Mutating a minibinder against a Nif11-like precursor

The surface covered by this binder ran from a helix bearing exposed aromatic and basic side chains, across a patch of leucines, to a loop containing valine and proline. It belonged to a Nif11-like leader peptide family natural product precursor from Candidatus Thiosymbion oneisti. All structures and outcomes here were computed predictions, untested by experiment.

Target sequence: MSVKNALQFIVQLRADEELSKQLVFSDGVPELESLVRLGDKIGLSFTVEELRVAHKHDWGMRYISCSRSTPTSGS

Starting binder, 93 residues: SLPSLAELKAAADMQVKEILSAPPSAISRKVTQFQIFGALMAEPMKDPKLRNKFVKIIVKKVNKLIKKLKKHKRTRKKLRRFRKGFFRRYFSQ

The binder's first helix lay against target Trp59, Arg62 and Tyr63. Its second set Leu40 among target Leu32, Leu51, Arg52 and His55, and its fourth covered the target loop from Ser26 to Pro30. Each trial was built on and compared with the reference, the best design so far.

In trial 1, with p.Ala10Lys + p.Met41His, predicted binding was enhanced. Binder Met41 had rested on target Arg52, whereas histidine packed against and hydrogen-bonded to target Trp59. In the first helix, the longer Lys10 reached target Ile64. Either could have helped, and both were carried into the new reference.

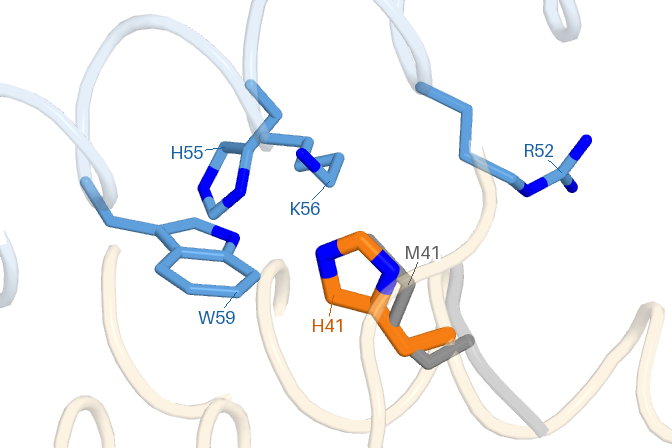
p.Met41His near target Arg52 and Trp59, with the old side chain gray, the new orange and target residues blue. Here and below, any dashes link polar atoms that lie close in one sampled model; the description keeps to bonds found in a majority of the models.

Trial 2, p.Met14Ile + p.Arg29Gln, gave a worse predicted binder. Isoleucine still met target Tyr63, but neutral glutamine gave up the arginine's salt bridge to target Glu17 and hydrogen bond to the target Arg14 backbone, a plausible cost.

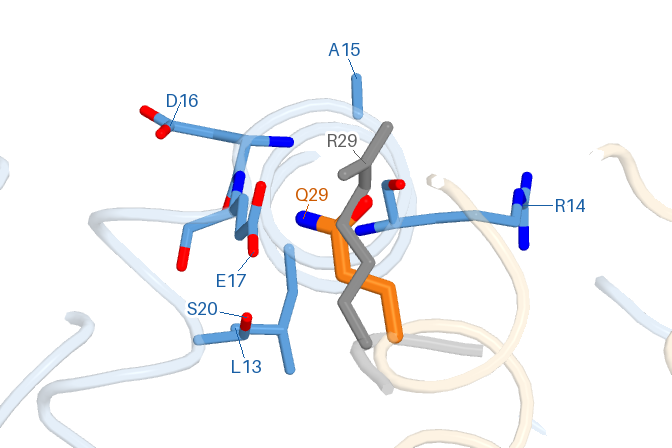
p.Arg29Gln beside target Arg14, Glu17 and Ser20.

The p.Pro44Trp + p.Phe86Trp variant of trial 3 was dropped, predicted to bind far worse. Neither tryptophan found a new partner: the first lay on target Arg52 and the second only grazed target Val29. Binder Pro3, Glu7 and Leu8 left target Trp59, suggesting that the bulk disturbed the binder's seating.

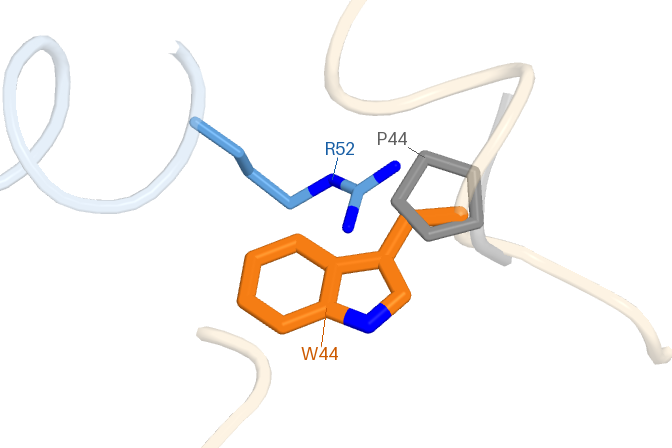
p.Pro44Trp beside target Arg52.

In trial 4, p.Glu7Ile + p.Ala39Tyr made modelled binding much weaker. Isoleucine added contact with target Ile64, and tyrosine pressed on target Val29, Pro30 and Leu32, which alanine had only brushed. Binder Phe82 lost target Pro30, so the new ring may have crowded that loop.

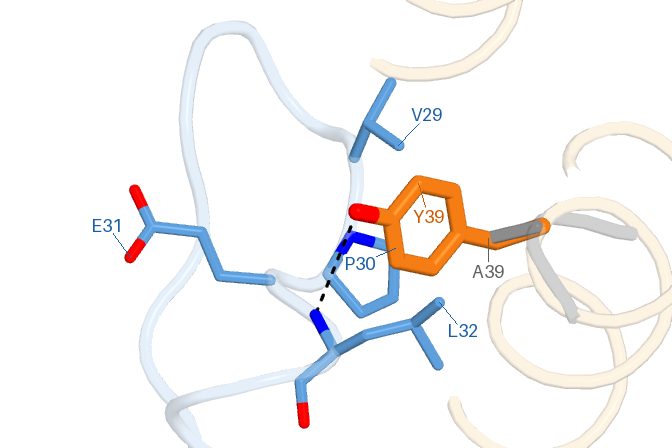
p.Ala39Tyr with target Val29, Pro30 and Leu32.

With p.His41Leu + p.Glu43Gln in trial 5, predicted binding was diminished. Leucine, lacking a ring or polar group, lost both the packing and the hydrogen bond to target Trp59. Binder Gln43 gained a hydrogen bond to target Arg52, apparently too little to compensate.

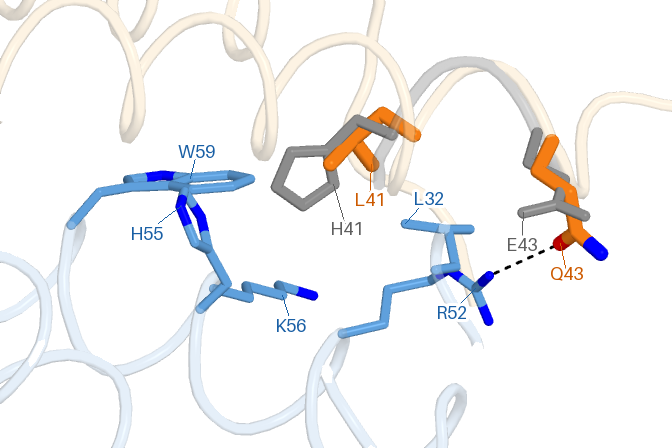
p.His41Leu + p.Glu43Gln near target Leu32, Arg52 and Trp59.

Trial 6, p.Ala39Met + p.Phe82Tyr, was computed to be roughly neutral, and the reference stood. Tyrosine preserved the ring's packing on target Gly28, Val29 and Pro30. Methionine reached the same target residues as binder Tyr39 had, perhaps fitting more easily through its flexibility, but the pair brought no net gain.

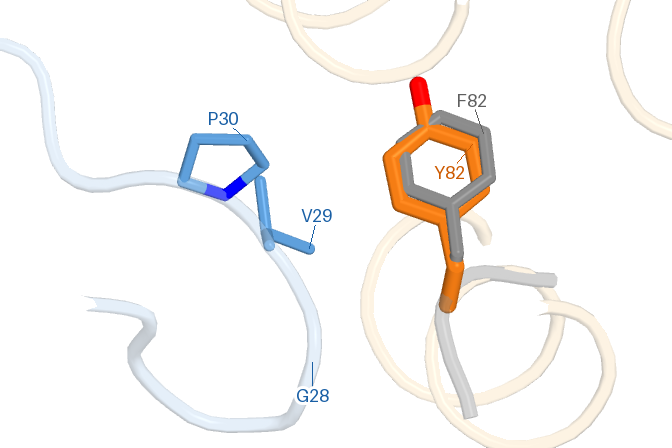
p.Phe82Tyr against target Gly28, Val29 and Pro30.

The p.Leu8Val + p.Phe37Glu variant in trial 7 was rejected, with far poorer predicted binding. Valine still touched target Trp59. Binder Phe37 had packed on target His55 and Trp59; glutamate lost the tryptophan and, although it bridged to target Arg62, sat near the like charge of target Asp58. Trading aromatic packing for charge probably hurt.

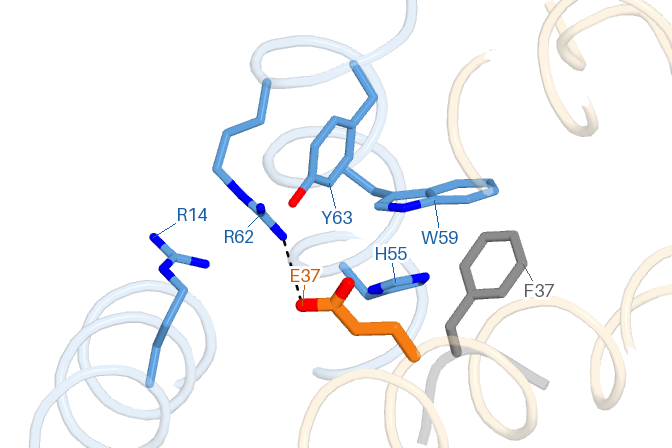
p.Phe37Glu among target His55, Trp59 and Arg62.

In trial 8, p.Glu18Lys + p.Arg29Met weakened predicted binding. Two salt bridges disappeared, a likely explanation. Lysine put a positive charge beside target Arg62 and lost the hydrogen bond to target Tyr63, while methionine could only rest against target Glu17.

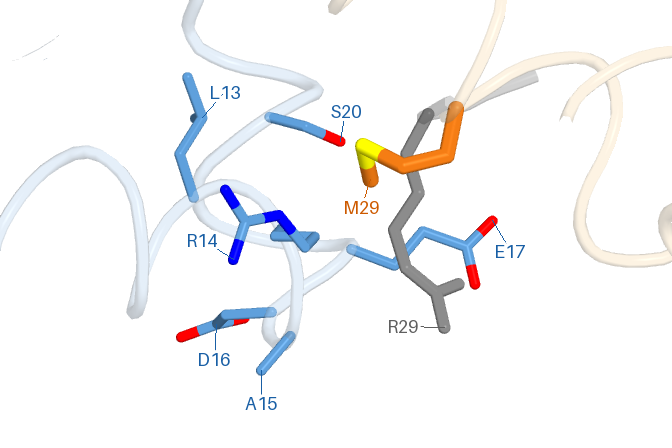
p.Arg29Met near target Arg14, Glu17 and Ser20.

In trial 9, with p.Glu7Ile + p.Tyr90Lys, modelled binding declined. Isoleucine again kept target Trp59 and added target Ile64, while lysine lost only a glancing contact with target Val29. These contacts did not explain the result, though both designs carrying binder Ile7 had fallen behind.

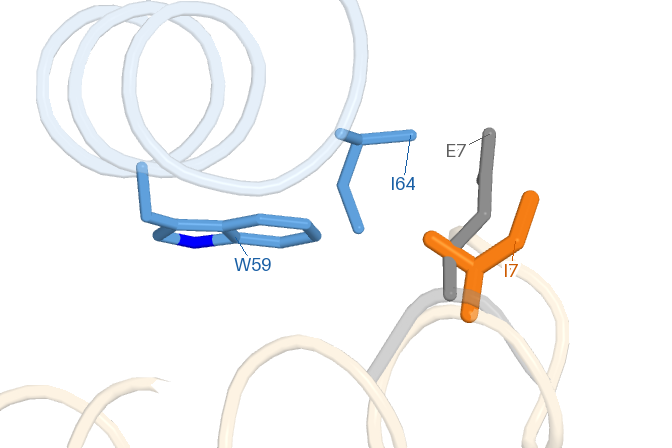
p.Glu7Ile beside target Trp59 and Ile64.

Trial 10, p.Ala11Ile + p.Glu18Asp, yielded a poorer predicted binder. The shorter aspartate kept the salt bridge to target Arg62 but lost target Tyr63. Isoleucine stayed on target Trp59, where binder Met14 and Gln15 replaced Pro3, Glu7 and Leu8, as though the first helix had shifted.

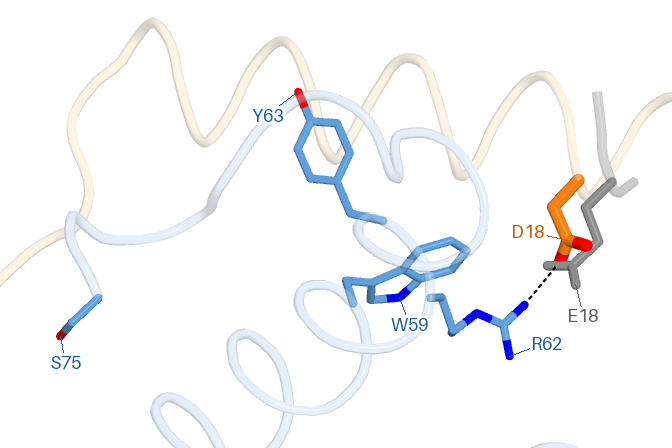
p.Glu18Asp with target Trp59, Arg62 and Tyr63.

The p.Ala11Gln + p.Glu18Arg variant of trial 11 was discarded, expected to bind far worse. Arginine replaced the salt bridge to target Arg62 with likely repulsion. Glutamine remained on target Trp59, but binder Pro3 and Glu7 left it, perhaps again because position 11 had grown.

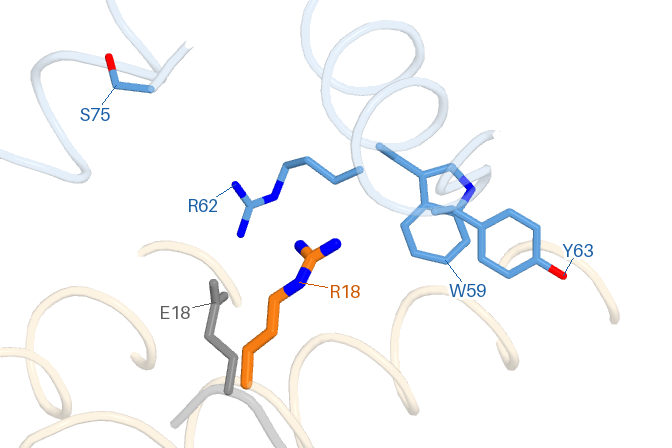
p.Glu18Arg near target Arg62 and Tyr63.

In trial 12, p.Met14Val + p.Ala39Ser made computed binding weaker. Valine retained target Tyr63 and serine met target Leu32, but the first helix lost contacts with target Trp59 and Ile64. Binder Ile14 had accompanied the same losses, hinting that beta-branched residues, which favor helices less than methionine, fitted poorly here.

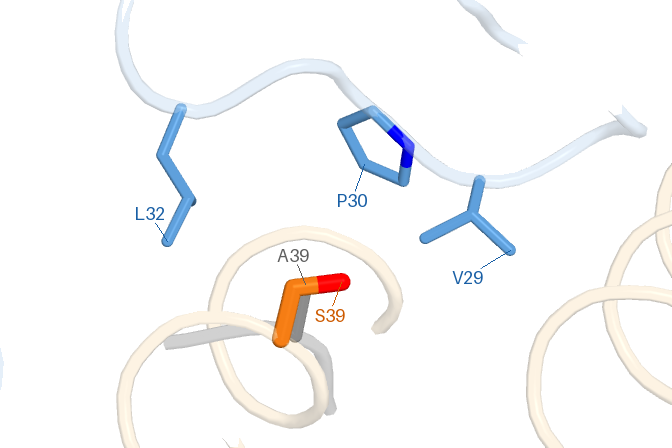
p.Ala39Ser near target Val29, Pro30 and Leu32.

With p.Pro44Gly + p.Val62Ala in trial 13, predicted binding improved, and both mutations entered the reference. Glycine hardly reached target Arg52, where proline had packed, and binder position 62, in the third helix, had no stable target contact before or after. These contacts offered no explanation, although removing proline may have relaxed the second helix.

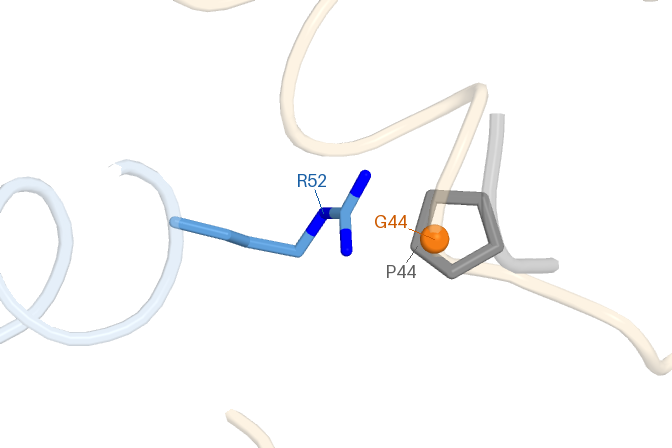
p.Pro44Gly beside target Arg52.

Trial 14, p.Pro3Ile + p.Phe82Gln, gave a far worse predicted binder that could not be placed reliably on the target. Binder Pro3 had lain on target Lys56 and Trp59, and binder Phe82 on the target loop. Disturbing both nonpolar contacts may have been responsible.

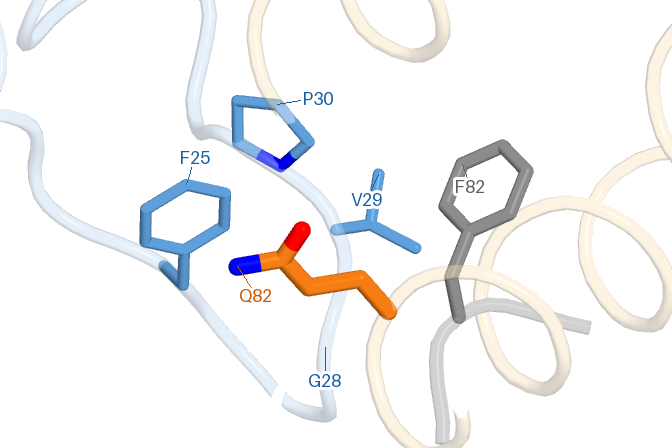
p.Phe82Gln with target Gly28, Val29 and Pro30.

The p.Glu43Tyr + p.Gly85Tyr variant in trial 15 was set aside, modelled as binding far worse. Binder Tyr43 added target Val48 and binder Tyr85 settled on target Asp27. However, binder Leu40 lost its backbone hydrogen bond to target Arg52, so the rings may have displaced the second helix.

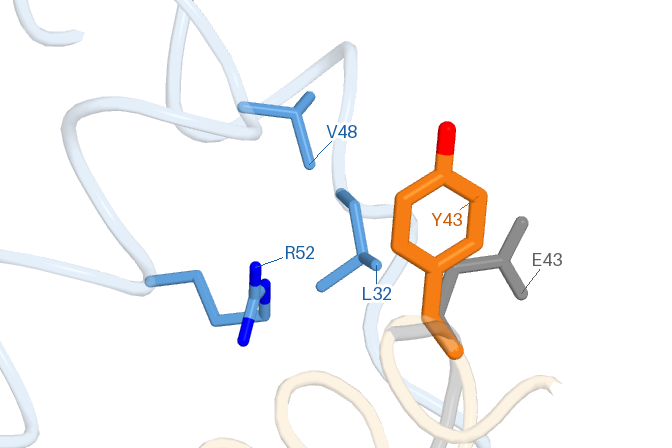
p.Glu43Tyr among target Leu32, Val48 and Arg52.

In trial 16, p.Gln35Ala + p.His41Tyr weakened expected binding. Alanine still met target Pro30. In this reference, binder His41 hydrogen-bonded to target His55 and Trp59; tyrosine bonded instead to the backbone of target Arg52 and Lys56, perhaps being too long for the histidine's site.

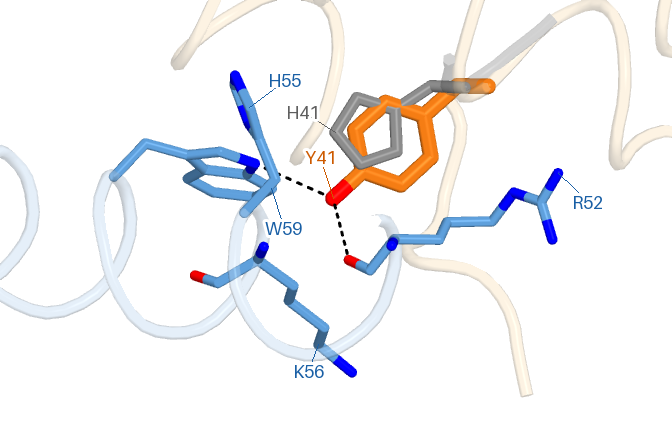
p.His41Tyr with target Arg52, His55, Lys56 and Trp59.

With p.Gln33Met + p.Gly44Pro in trial 17, predicted binding fell. Methionine lay on target Leu13 where glutamine had met target Arg14. Proline regained target Arg52, but binder His41 lost its hydrogen bond to target His55. That fitted a preference for glycine without isolating it.

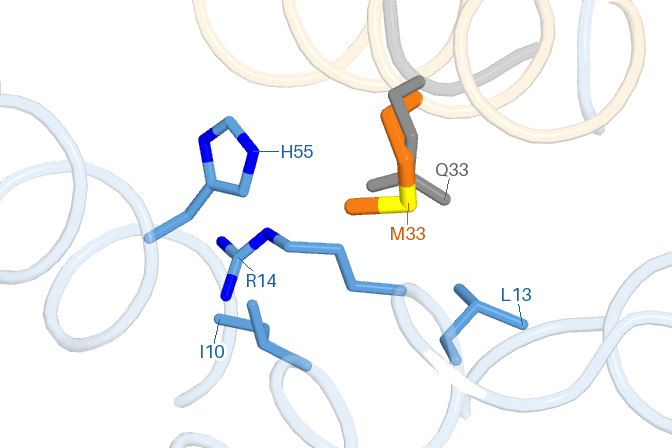
p.Gln33Met near target Leu13 and Arg14.

Trial 18, p.Thr32Val + p.His41Gln, produced a far poorer predicted binder with no trustworthy placement. Binder Thr32 had only skimmed target Ser20, Leu23 and Phe25, so losing the histidine ring against target Trp59 seemed the likelier cause.

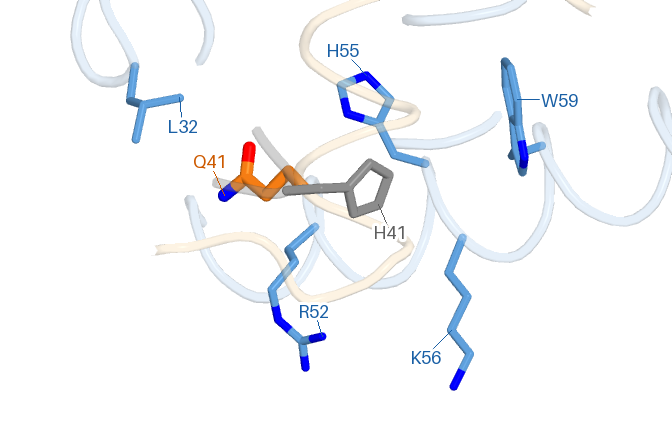
p.His41Gln with target His55, Lys56 and Trp59.

The p.Glu18Arg + p.Leu40Ser variant of trial 19 was dropped, predicted to bind far worse. Arginine again faced target Arg62. Small, polar serine hydrogen-bonded to target His55 but surrendered the leucine's packing on target Leu32, Leu51 and Arg52, probably leaving that patch underfilled.

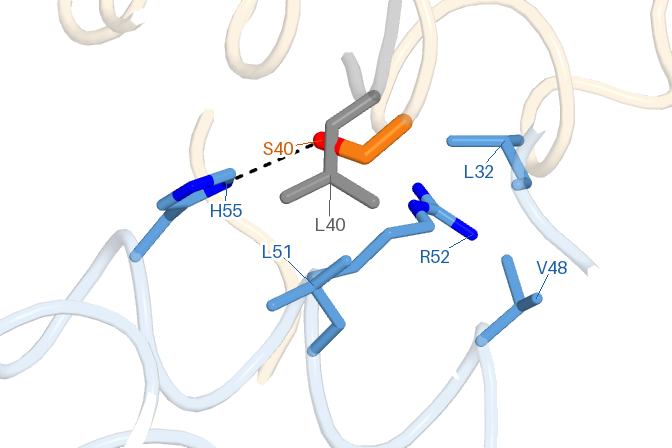
p.Leu40Ser among target Leu32, Leu51, Arg52 and His55.

The best design came from trial 13, carried p.Ala10Lys + p.Met41His + p.Pro44Gly + p.Val62Ala, and was predicted to bind far better than the start.

Final sequence: SLPSLAELKKAADMQVKEILSAPPSAISRKVTQFQIFGALHAEGMKDPKLRNKFVKIIVKKANKLIKKLKKHKRTRKKLRRFRKGFFRRYFSQ

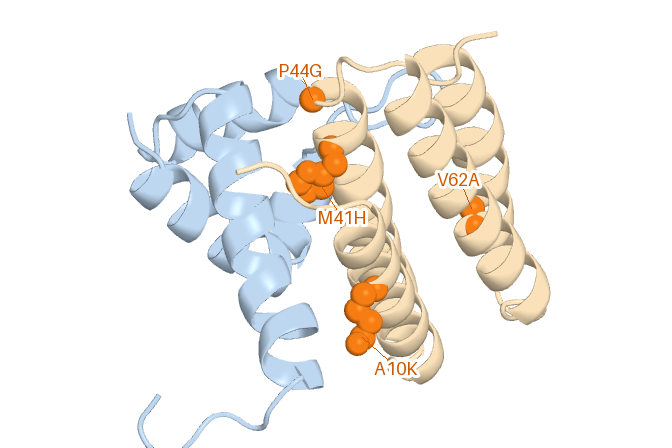
The final complex, target pale blue and binder pale orange, with side chains differing from the start as orange spheres.

Since mutations came in pairs, single-position preferences remained inferences. The predictions favored a binder with hydrophobic Leu40 on the target's leucines, aromatic Phe37 and hydrogen-bonding His41 against target His55 and Trp59, and an aromatic ring at position 82 over the target loop. They favored complementary charges, with binder Glu18 facing target Arg62 and binder Arg29 facing target Glu17. Elsewhere in the binder, they favored small residues at 11 and 44, unbranched Met14, and Lys10 reaching target Ile64. They disfavored positive charge at binder position 18, polar replacements at 37 and 40, and large rings at 39, 43 or 44, even where those added contacts.